The target is 3-hydroxyacyl-[acyl-carrier-protein] dehydratase from a Syntrophomonadaceae bacterium.

Target sequence: MNKSVMEVLPQKPPFLMVDRILELVHGKKAVGIKTLGSNEPYFSGHFPGHPIMPGVLLIEAINQVGEYVLLNDPKFNGKLVFFAGCNNVRFRRPAVPGDVLLITTELVDSESRIGLGRGKIEIEGKLACEADLSFYIEGQ

Starting nanobody, numbered sequentially along the chain: QVQLVESGGGLVQPGGRLRLSCAASGFEDPIDAMQWYRQSPGTERELVAAINLNFDLLDYGDSVKGRFTISRDNAKTTVYLEMNSLKPEDTATYYCSAIVDFKKYWGRGTQVTVSS

In silico complex, binder last:
């Protein structure tokens, strides 16, 4: 049984960008899902009359799925993961209320506290966002 | 075309010093990270040191903390491993690895022998 995102991630509502994990390959990859409601707090201001999920929050969703892969490992359980940076970010289409985000994040090196991830978000099977992530797991 | 070339290995007395280099060439994309691993006959490969070249984030294996230092050149194509206070248990083949475009590449290794 995979632990819930609420059990594993330090982020909580309203800053939790993943509803649940659909697939987990331990130490390597996870697939998460997020259904966008019309009442998400950012839609009222981004933008009035034209609700679009901010691109930076799409990156955060990719990051949270990556954090789930890391923190689900007993070696890193209970540690903070610091988002150190991102590269190669592309936004291909907007995410709007009613969309279902399929979020996939893979790790390329989980043997050290310095990690690299690559993630994407798909909406109805089409690419909406992609990014490469760098993160650092706190020591001790 | 692409390659990682380790150098600087050799025979050294206990308590001695060595500096390893790993030169990367032939990569079309920037190198995201580089690592040093080591392996002795009959043991599993272990991480010695790692550097994220985009943000200069460092990590070390527990057995080498405080004795080894990883660093890089300004061009981010060569990494170094400064090894101090060497012990016989540091004897191993040392391998360089690099992550480029989400793929991991390996060098052929350089031998370090710490013996009286």
């Amino acid at each position: 049984m995979n632990k819930s995102v609420m059990e594993v991630l330090p982020q909580k509502p309203p800053f939790l960008m993943v509803d649940r994990i659909l697939e987990l390959v331990h130490g390597k990859k996870a697939v998460g899902i997020k259904t966008l409601g019309s009442n998400e707090p950012y839609f009222s201001g981004h933008f009035p009359g034209h609700p679009i999920m901010p691109g930076v929050l799409l990156i955060e969703a990719i990051n949270q799925v990556g954090e789930y892969v890391l923190l689900n490992d007993p070696k890193f359980n209970g540690k903070l993961v610091f988002f150190a940076g991102c590269n190669n970010v592309r936004f291909r289409r907007p995410a709007v209320p009613g969309d279902v985000l399929l979020i996939t994040t893979e790790l390329v090196d989980s043997e050290s506290r310095i990690g690299l991830g690559r993630g994407k978000i798909e909406i109805e099977g089409k690419l909406a966002c992609e990014a490469d992530l760098s993160f650092y797991i706190e020591g001790q | 075309q692409v390659q990682l070339v380790e150098s600087g290995g050799g025979l050294v007395q206990p308590g001695g010093r060595l500096r390893l280099s790993c030169a990367a060439s032939g990569f079309e994309d920037p190198i995201d990270a580089m690592q040093w691993y080591r392996q002795s006959p009959g043991t599993e490969r272990e991480l010695v040191a790692a550097i994220n070249l985009n943000f200069d984030l460092l990590d070390y294996g527990d057995s080498v903390k405080g004795r080894f230092t990883i660093s890089r050149d300004n061009a981010k194509t060569t990494v170094y491993l400064e090894m101090n206070s060497l012990k016989p248990e540091d004897t191993a083949t040392y391998y360089c690895s690099a992550i480029v475009d989400f793929k991991k590449y390996w060098g052929r290794g350089t031998q370090v022998t710490v013996s009286s």

All structures and binding changes described here are computational predictions, not experimental observations.

## F102I

What happens when F102I puts isoleucine into the nanobody's CDR3? The candidate ranks worse than the starting design and is dropped. F102 lies against target residues E106, L107, V108, G117 and R118, whereas the mutant cannot be placed reliably. A broad, flat ring probably covers this stretch of strand better than a small, branched side chain.

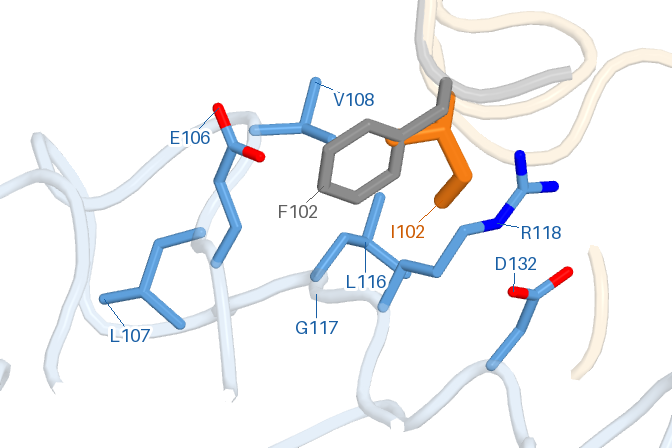
F102I near target residues E106, V108 and R118, with the old side chain in gray, the new one in orange and the target's residues in blue. Here and below, any dashes link polar atoms that lie close in one sampled model; the text counts only contacts that most of the models share.

## I99K

How does I99K, also in CDR3, fare? It is predicted to be very harmful. I99 rests on the target's hydrophobic V108 and L116, and with lysine there the model finds no convincing binding mode. The likely cost is placing a charge against a greasy patch.

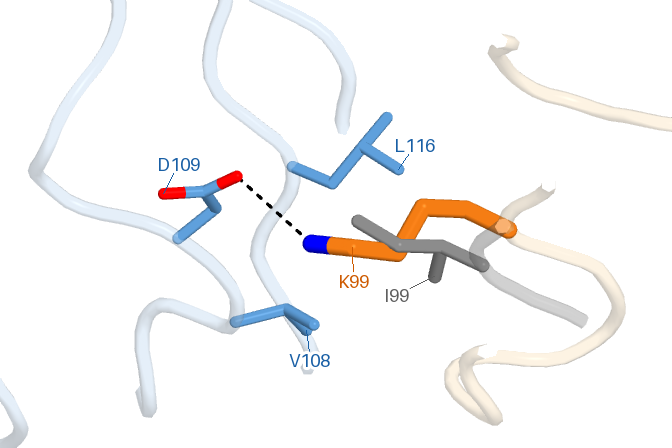
I99K beside target residues V108, D109 and L116.

## N52M

What does N52M do in CDR2? Computed binding goes down. N52 touches the target's I114 and donates or accepts a hydrogen bond at S134. Methionine cannot replace that bond well, but the mutant's placement is too uncertain to show whether this is the cause.

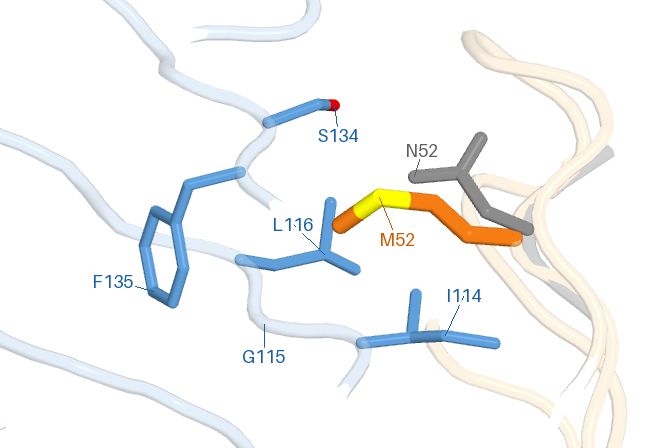
N52M laid onto the earlier design's pose, near target residues I114, L116 and S134.

## F55Y

Does adding a hydroxyl through F55Y in CDR2 matter? The ranking is essentially unchanged, so the starting design stays. Tyrosine keeps phenylalanine's contacts with the target's G85 and S134, reaches A84, and forms a hydrogen bond to the backbone of C86. A new hydrogen bond need not bring a net gain, perhaps because both partners give up water to make it.

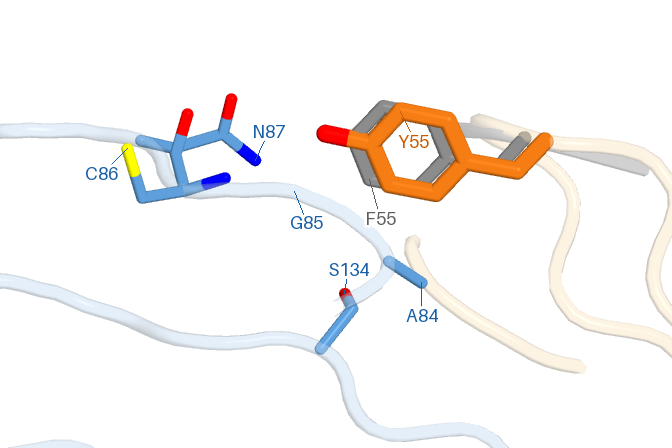
F55Y with target residues A84, G85, C86 and S134.

## F102E

What if F102E brings an acid into CDR3? The candidate is expected to be a weaker binder, and it has no dependable pose. Although the target's R118 could in principle pair with glutamate, E106 is also close and could repel it. As with isoleucine, losing the ring's broad contact is a plausible explanation.

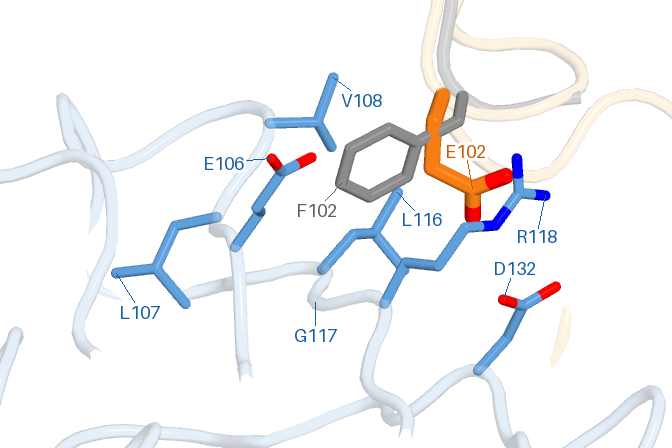
F102E laid onto the earlier design's pose, near target residues E106, V108 and R118.

## L57I

How does L57I, a swap between isomers in CDR2, turn out? It is predicted to be harmful. L57 sits against the target's I114, while the isoleucine version yields no trustworthy complex. The chemistry is nearly identical, so the difference may lie in shape: isoleucine branches closer to the backbone.

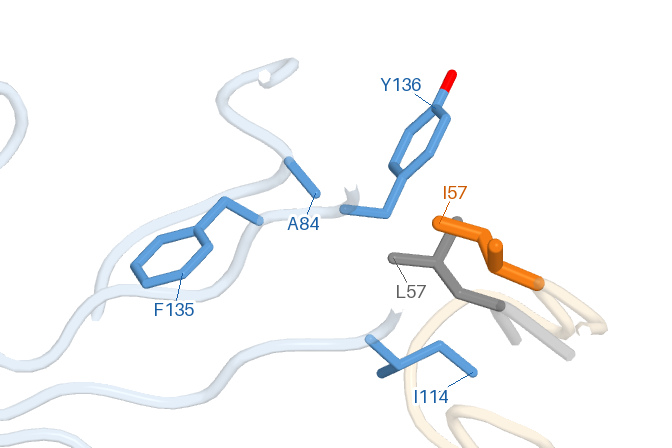
L57I near target residues A84, I114 and Y136.

## F55V

What comes of trading a ring for a small side chain with F55V? Computed binding goes up, and this candidate becomes the best design so far. Valine keeps the contact with the target's S134 and exchanges G85 for A84. Elsewhere, the nanobody's D32 now meets target L116, and its L57 reaches target Y136. Compared with either aromatic residue, valine may let the neighboring parts of the nanobody settle closer.

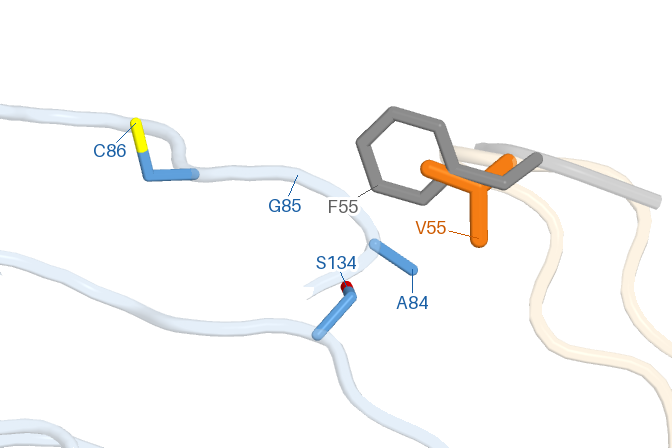
F55V with target residues A84, G85 and S134.

## L57I with V55 in place

What does L57I do now that the design carries V55? It again ranks worse than the best design so far. Isoleucine touches the same target residues as leucine, I114 and Y136, so the contacts do not explain the drop. A subtler difference in fit is possible.

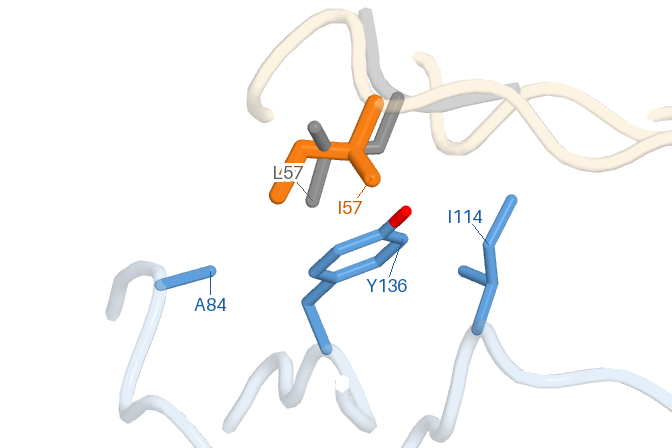
L57I beside target residues I114 and Y136.

## L57E

How does a negative charge fare at the same position, in L57E? Computed binding falls sharply, and the model cannot settle on a pose. Leucine's partners on the target, I114 and Y136, offer a largely nonpolar surface, which would give a carboxylate little in return for shedding its water.

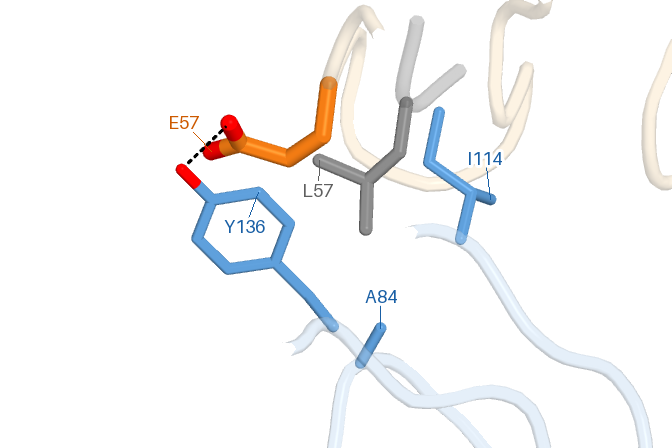
L57E near target residues A84, I114 and Y136.

## L57F

What about a larger hydrophobic residue, with L57F? This candidate is expected to bind more weakly. The ring still contacts the target's I114 and Y136, and the nanobody's N52 gains a hydrogen bond to the I114 backbone. However, its D59 no longer packs against target R113 and I114, suggesting that the extra bulk disturbs a neighbor.

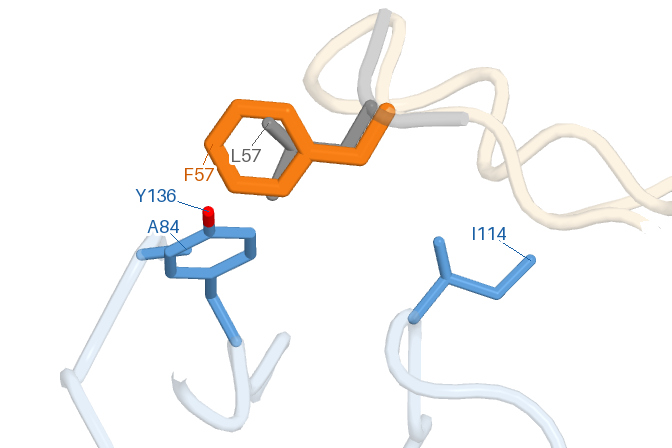
L57F beside target residues I114 and Y136.

## N52F

What is the effect of an aromatic ring introduced by N52F? The mutation is predicted to be harmful. Phenylalanine gives up the hydrogen bond to the target's S134 and instead presses against I114, L116 and S134. Meanwhile the nanobody's V55 loses contact with target A84 and S134, and framework residue Y37 loses its hydrogen bond to target E111. The ring seems to win local contact at the expense of the wider fit.

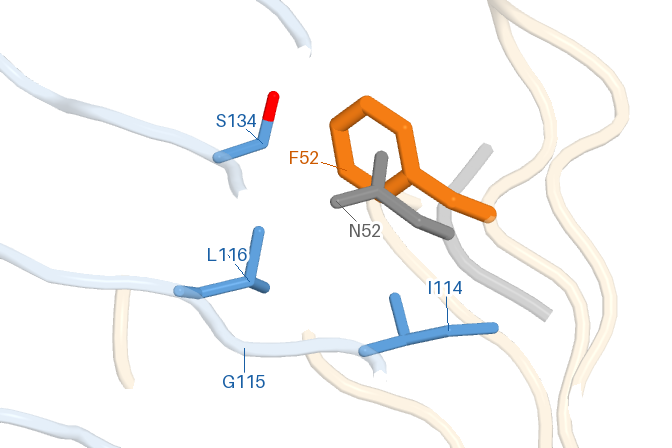
N52F with target residues I114, L116 and S134.

## N54Q

How does lengthening a CDR2 amide through N54Q work out? The candidate ranks worse. N54 only grazes the target's N87, L116 and S134, and glutamine retains just the faint contact with N87. The nanobody's D32 also comes away from target L116, so even a lightly engaged residue may influence how the loops sit.

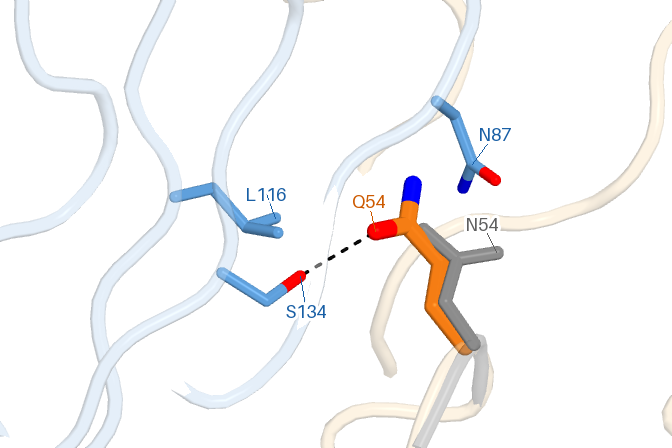
N54Q near target residues N87, L116 and S134.

## N54T

And what of a compact polar residue there, with N54T? Computed binding goes down. Threonine brushes the target's N87 and S134 but not L116. The nanobody's D32 again loses target L116, and its V55 loses target S134. Since both replacements disturb other contacts, asparagine may be supporting the shape of the loop.

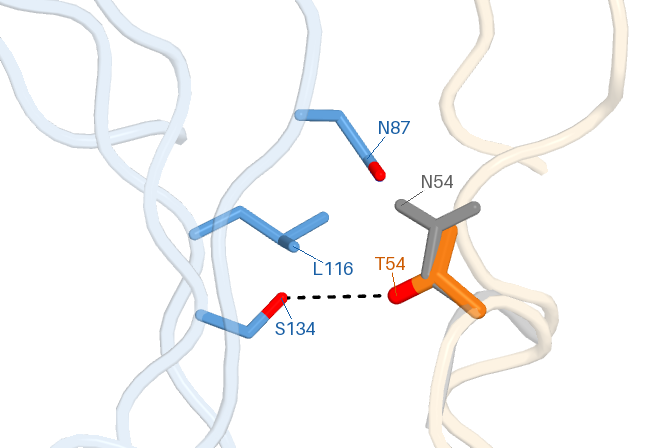
N54T near target residues N87, L116 and S134.

## D101Y

What follows from D101Y in CDR3? The candidate is expected to be a much weaker binder. D101 forms a salt bridge with the target's R118, which neutral tyrosine cannot reproduce, and the mutant has no reliable placement. The charge pair probably helps anchor CDR3, though the added bulk could also contribute.

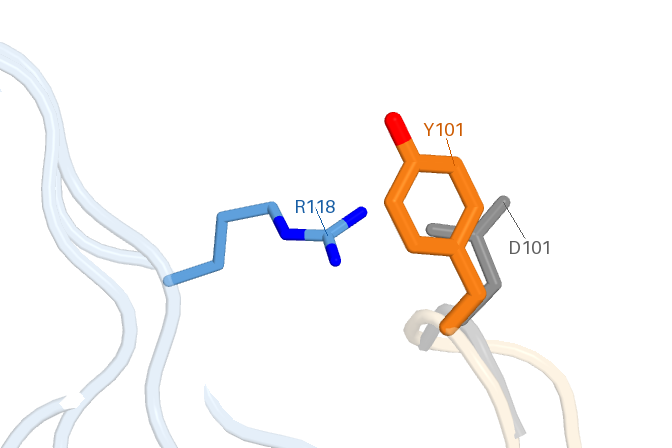
D101Y laid onto the earlier design's pose, beside target residue R118.

## L57K

How does a positive charge do in CDR2, with L57K? It is predicted to be harmful. Where leucine rests on the target's I114 and Y136, lysine makes only glancing contact with I114, and the nanobody's V55 loses target S134. Taken together, the substitutions suggest that position 57 depends on both leucine's nonpolar character and its shape.

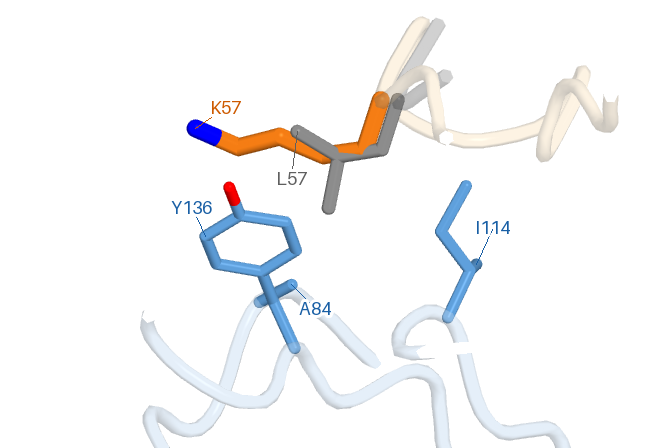
L57K near target residues I114 and Y136.

## A50R

What happens when A50R places a long, basic side chain at the start of CDR2? Computed binding rises sharply, and A50R joins F55V in the best design so far. Alanine hardly reaches the target's S112 and I114. Arginine lies against both and forms a salt bridge with D109. The nanobody's framework residues Y37 and L47 also gain packing against target E111, and its D59 gains a hydrogen bond to target S112. Arginine appears to fill unused space while meeting an acidic loop with the opposite charge.

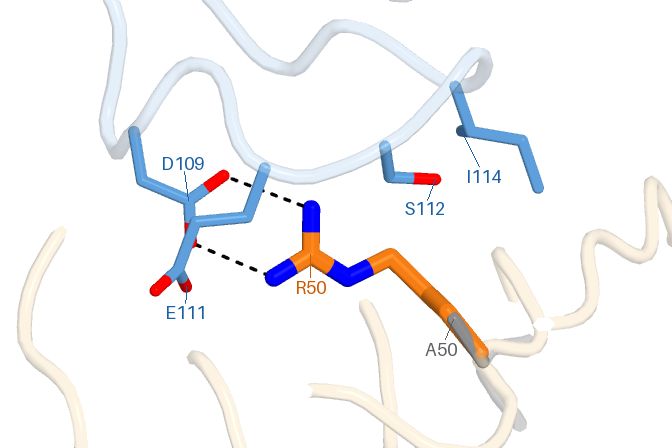
A50R with target residues D109, E111, S112 and I114.

## D59F

How does replacing a CDR2 acid with a ring, in D59F, turn out? The candidate ranks far worse and is dropped. D59 hydrogen-bonds to the target's S112 and the backbone of R113, forms a salt bridge with R113, and touches I114. Phenylalanine offers only packing, on S112 and I114.

The nanobody's R50 exchanges its packing on target S112 for a hydrogen bond, and its K65 is no longer close to the like-charged target R113. These changes apparently cannot make up for the lost polar network.

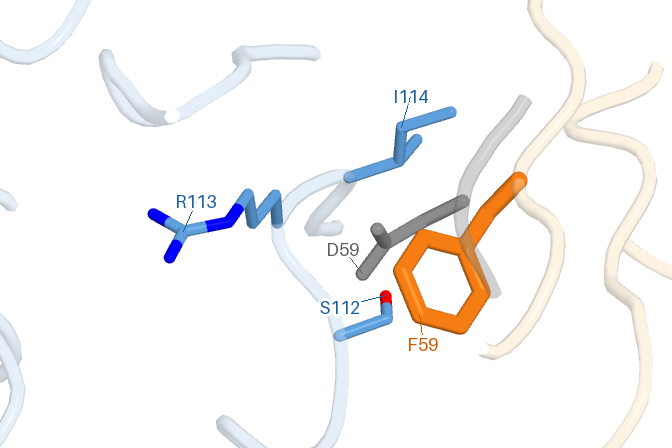
D59F with target residues S112, R113 and I114.

## N52L

What does N52L do in the design carrying R50 and V55? It is predicted to be helpful and is kept. Leucine gives up the hydrogen bond to the target's S134 but extends the contact from I114 to G115 and L116, while the nanobody's K104 gains contact with target V108.

Methionine and phenylalanine both ranked worse here, so hydrophobicity alone is an unlikely explanation. Leucine may have a more suitable shape, although the other two were tried without R50 and the comparison is imperfect.

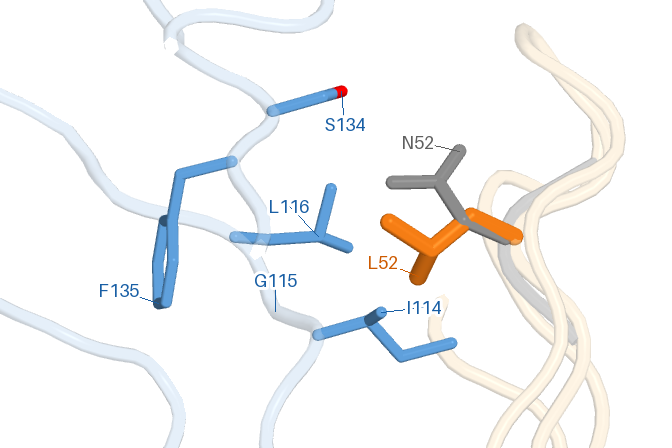
N52L with target residues I114, G115, L116 and S134.

## The best design overall

The best design carries A50R + N52L + F55V and is expected to be a much stronger binder than the starting nanobody.

Final sequence: QVQLVESGGGLVQPGGRLRLSCAASGFEDPIDAMQWYRQSPGTERELVARILLNVDLLDYGDSVKGRFTISRDNAKTTVYLEMNSLKPEDTATYYCSAIVDFKKYWGRGTQVTVSS

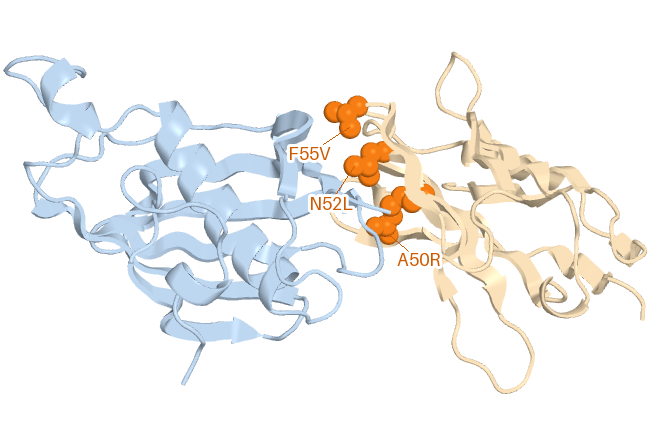
The whole final complex, with the target in pale blue, the nanobody in pale orange and the side chains of A50R + N52L + F55V as orange spheres.

## What the target wants

The predictions favor well-fitted nonpolar side chains over the target's strands. In CDR2, that means leucine at 52 on target I114, G115 and L116, a small valine at 55 on A84, and leucine at 57 on I114 and Y136. In CDR3, it means isoleucine at 99 on target V108 and L116, and phenylalanine at 102 across E106 to V108, G117 and R118.

Around this patch, they favor complementary charges and hydrogen bonds. The nanobody's R50 pairs with target D109, its D101 pairs with target R118, and its D59 hydrogen-bonds to target S112 and the R113 backbone. Asparagine is preferred at 54, where it bonds to target S134 in the final model. The nanobody's Y37 and L47 meet the target loop around E111, and its K104 forms salt bridges with D109 and E111, though these three positions were never varied.

The predictions argue against charges at 57, 99 or 102, aromatic replacements for the acids at 59 and 101, and rings at 52 or 57. Even a conservative swap can cost predicted binding, and an added contact is best judged by what happens to the rest of the interface.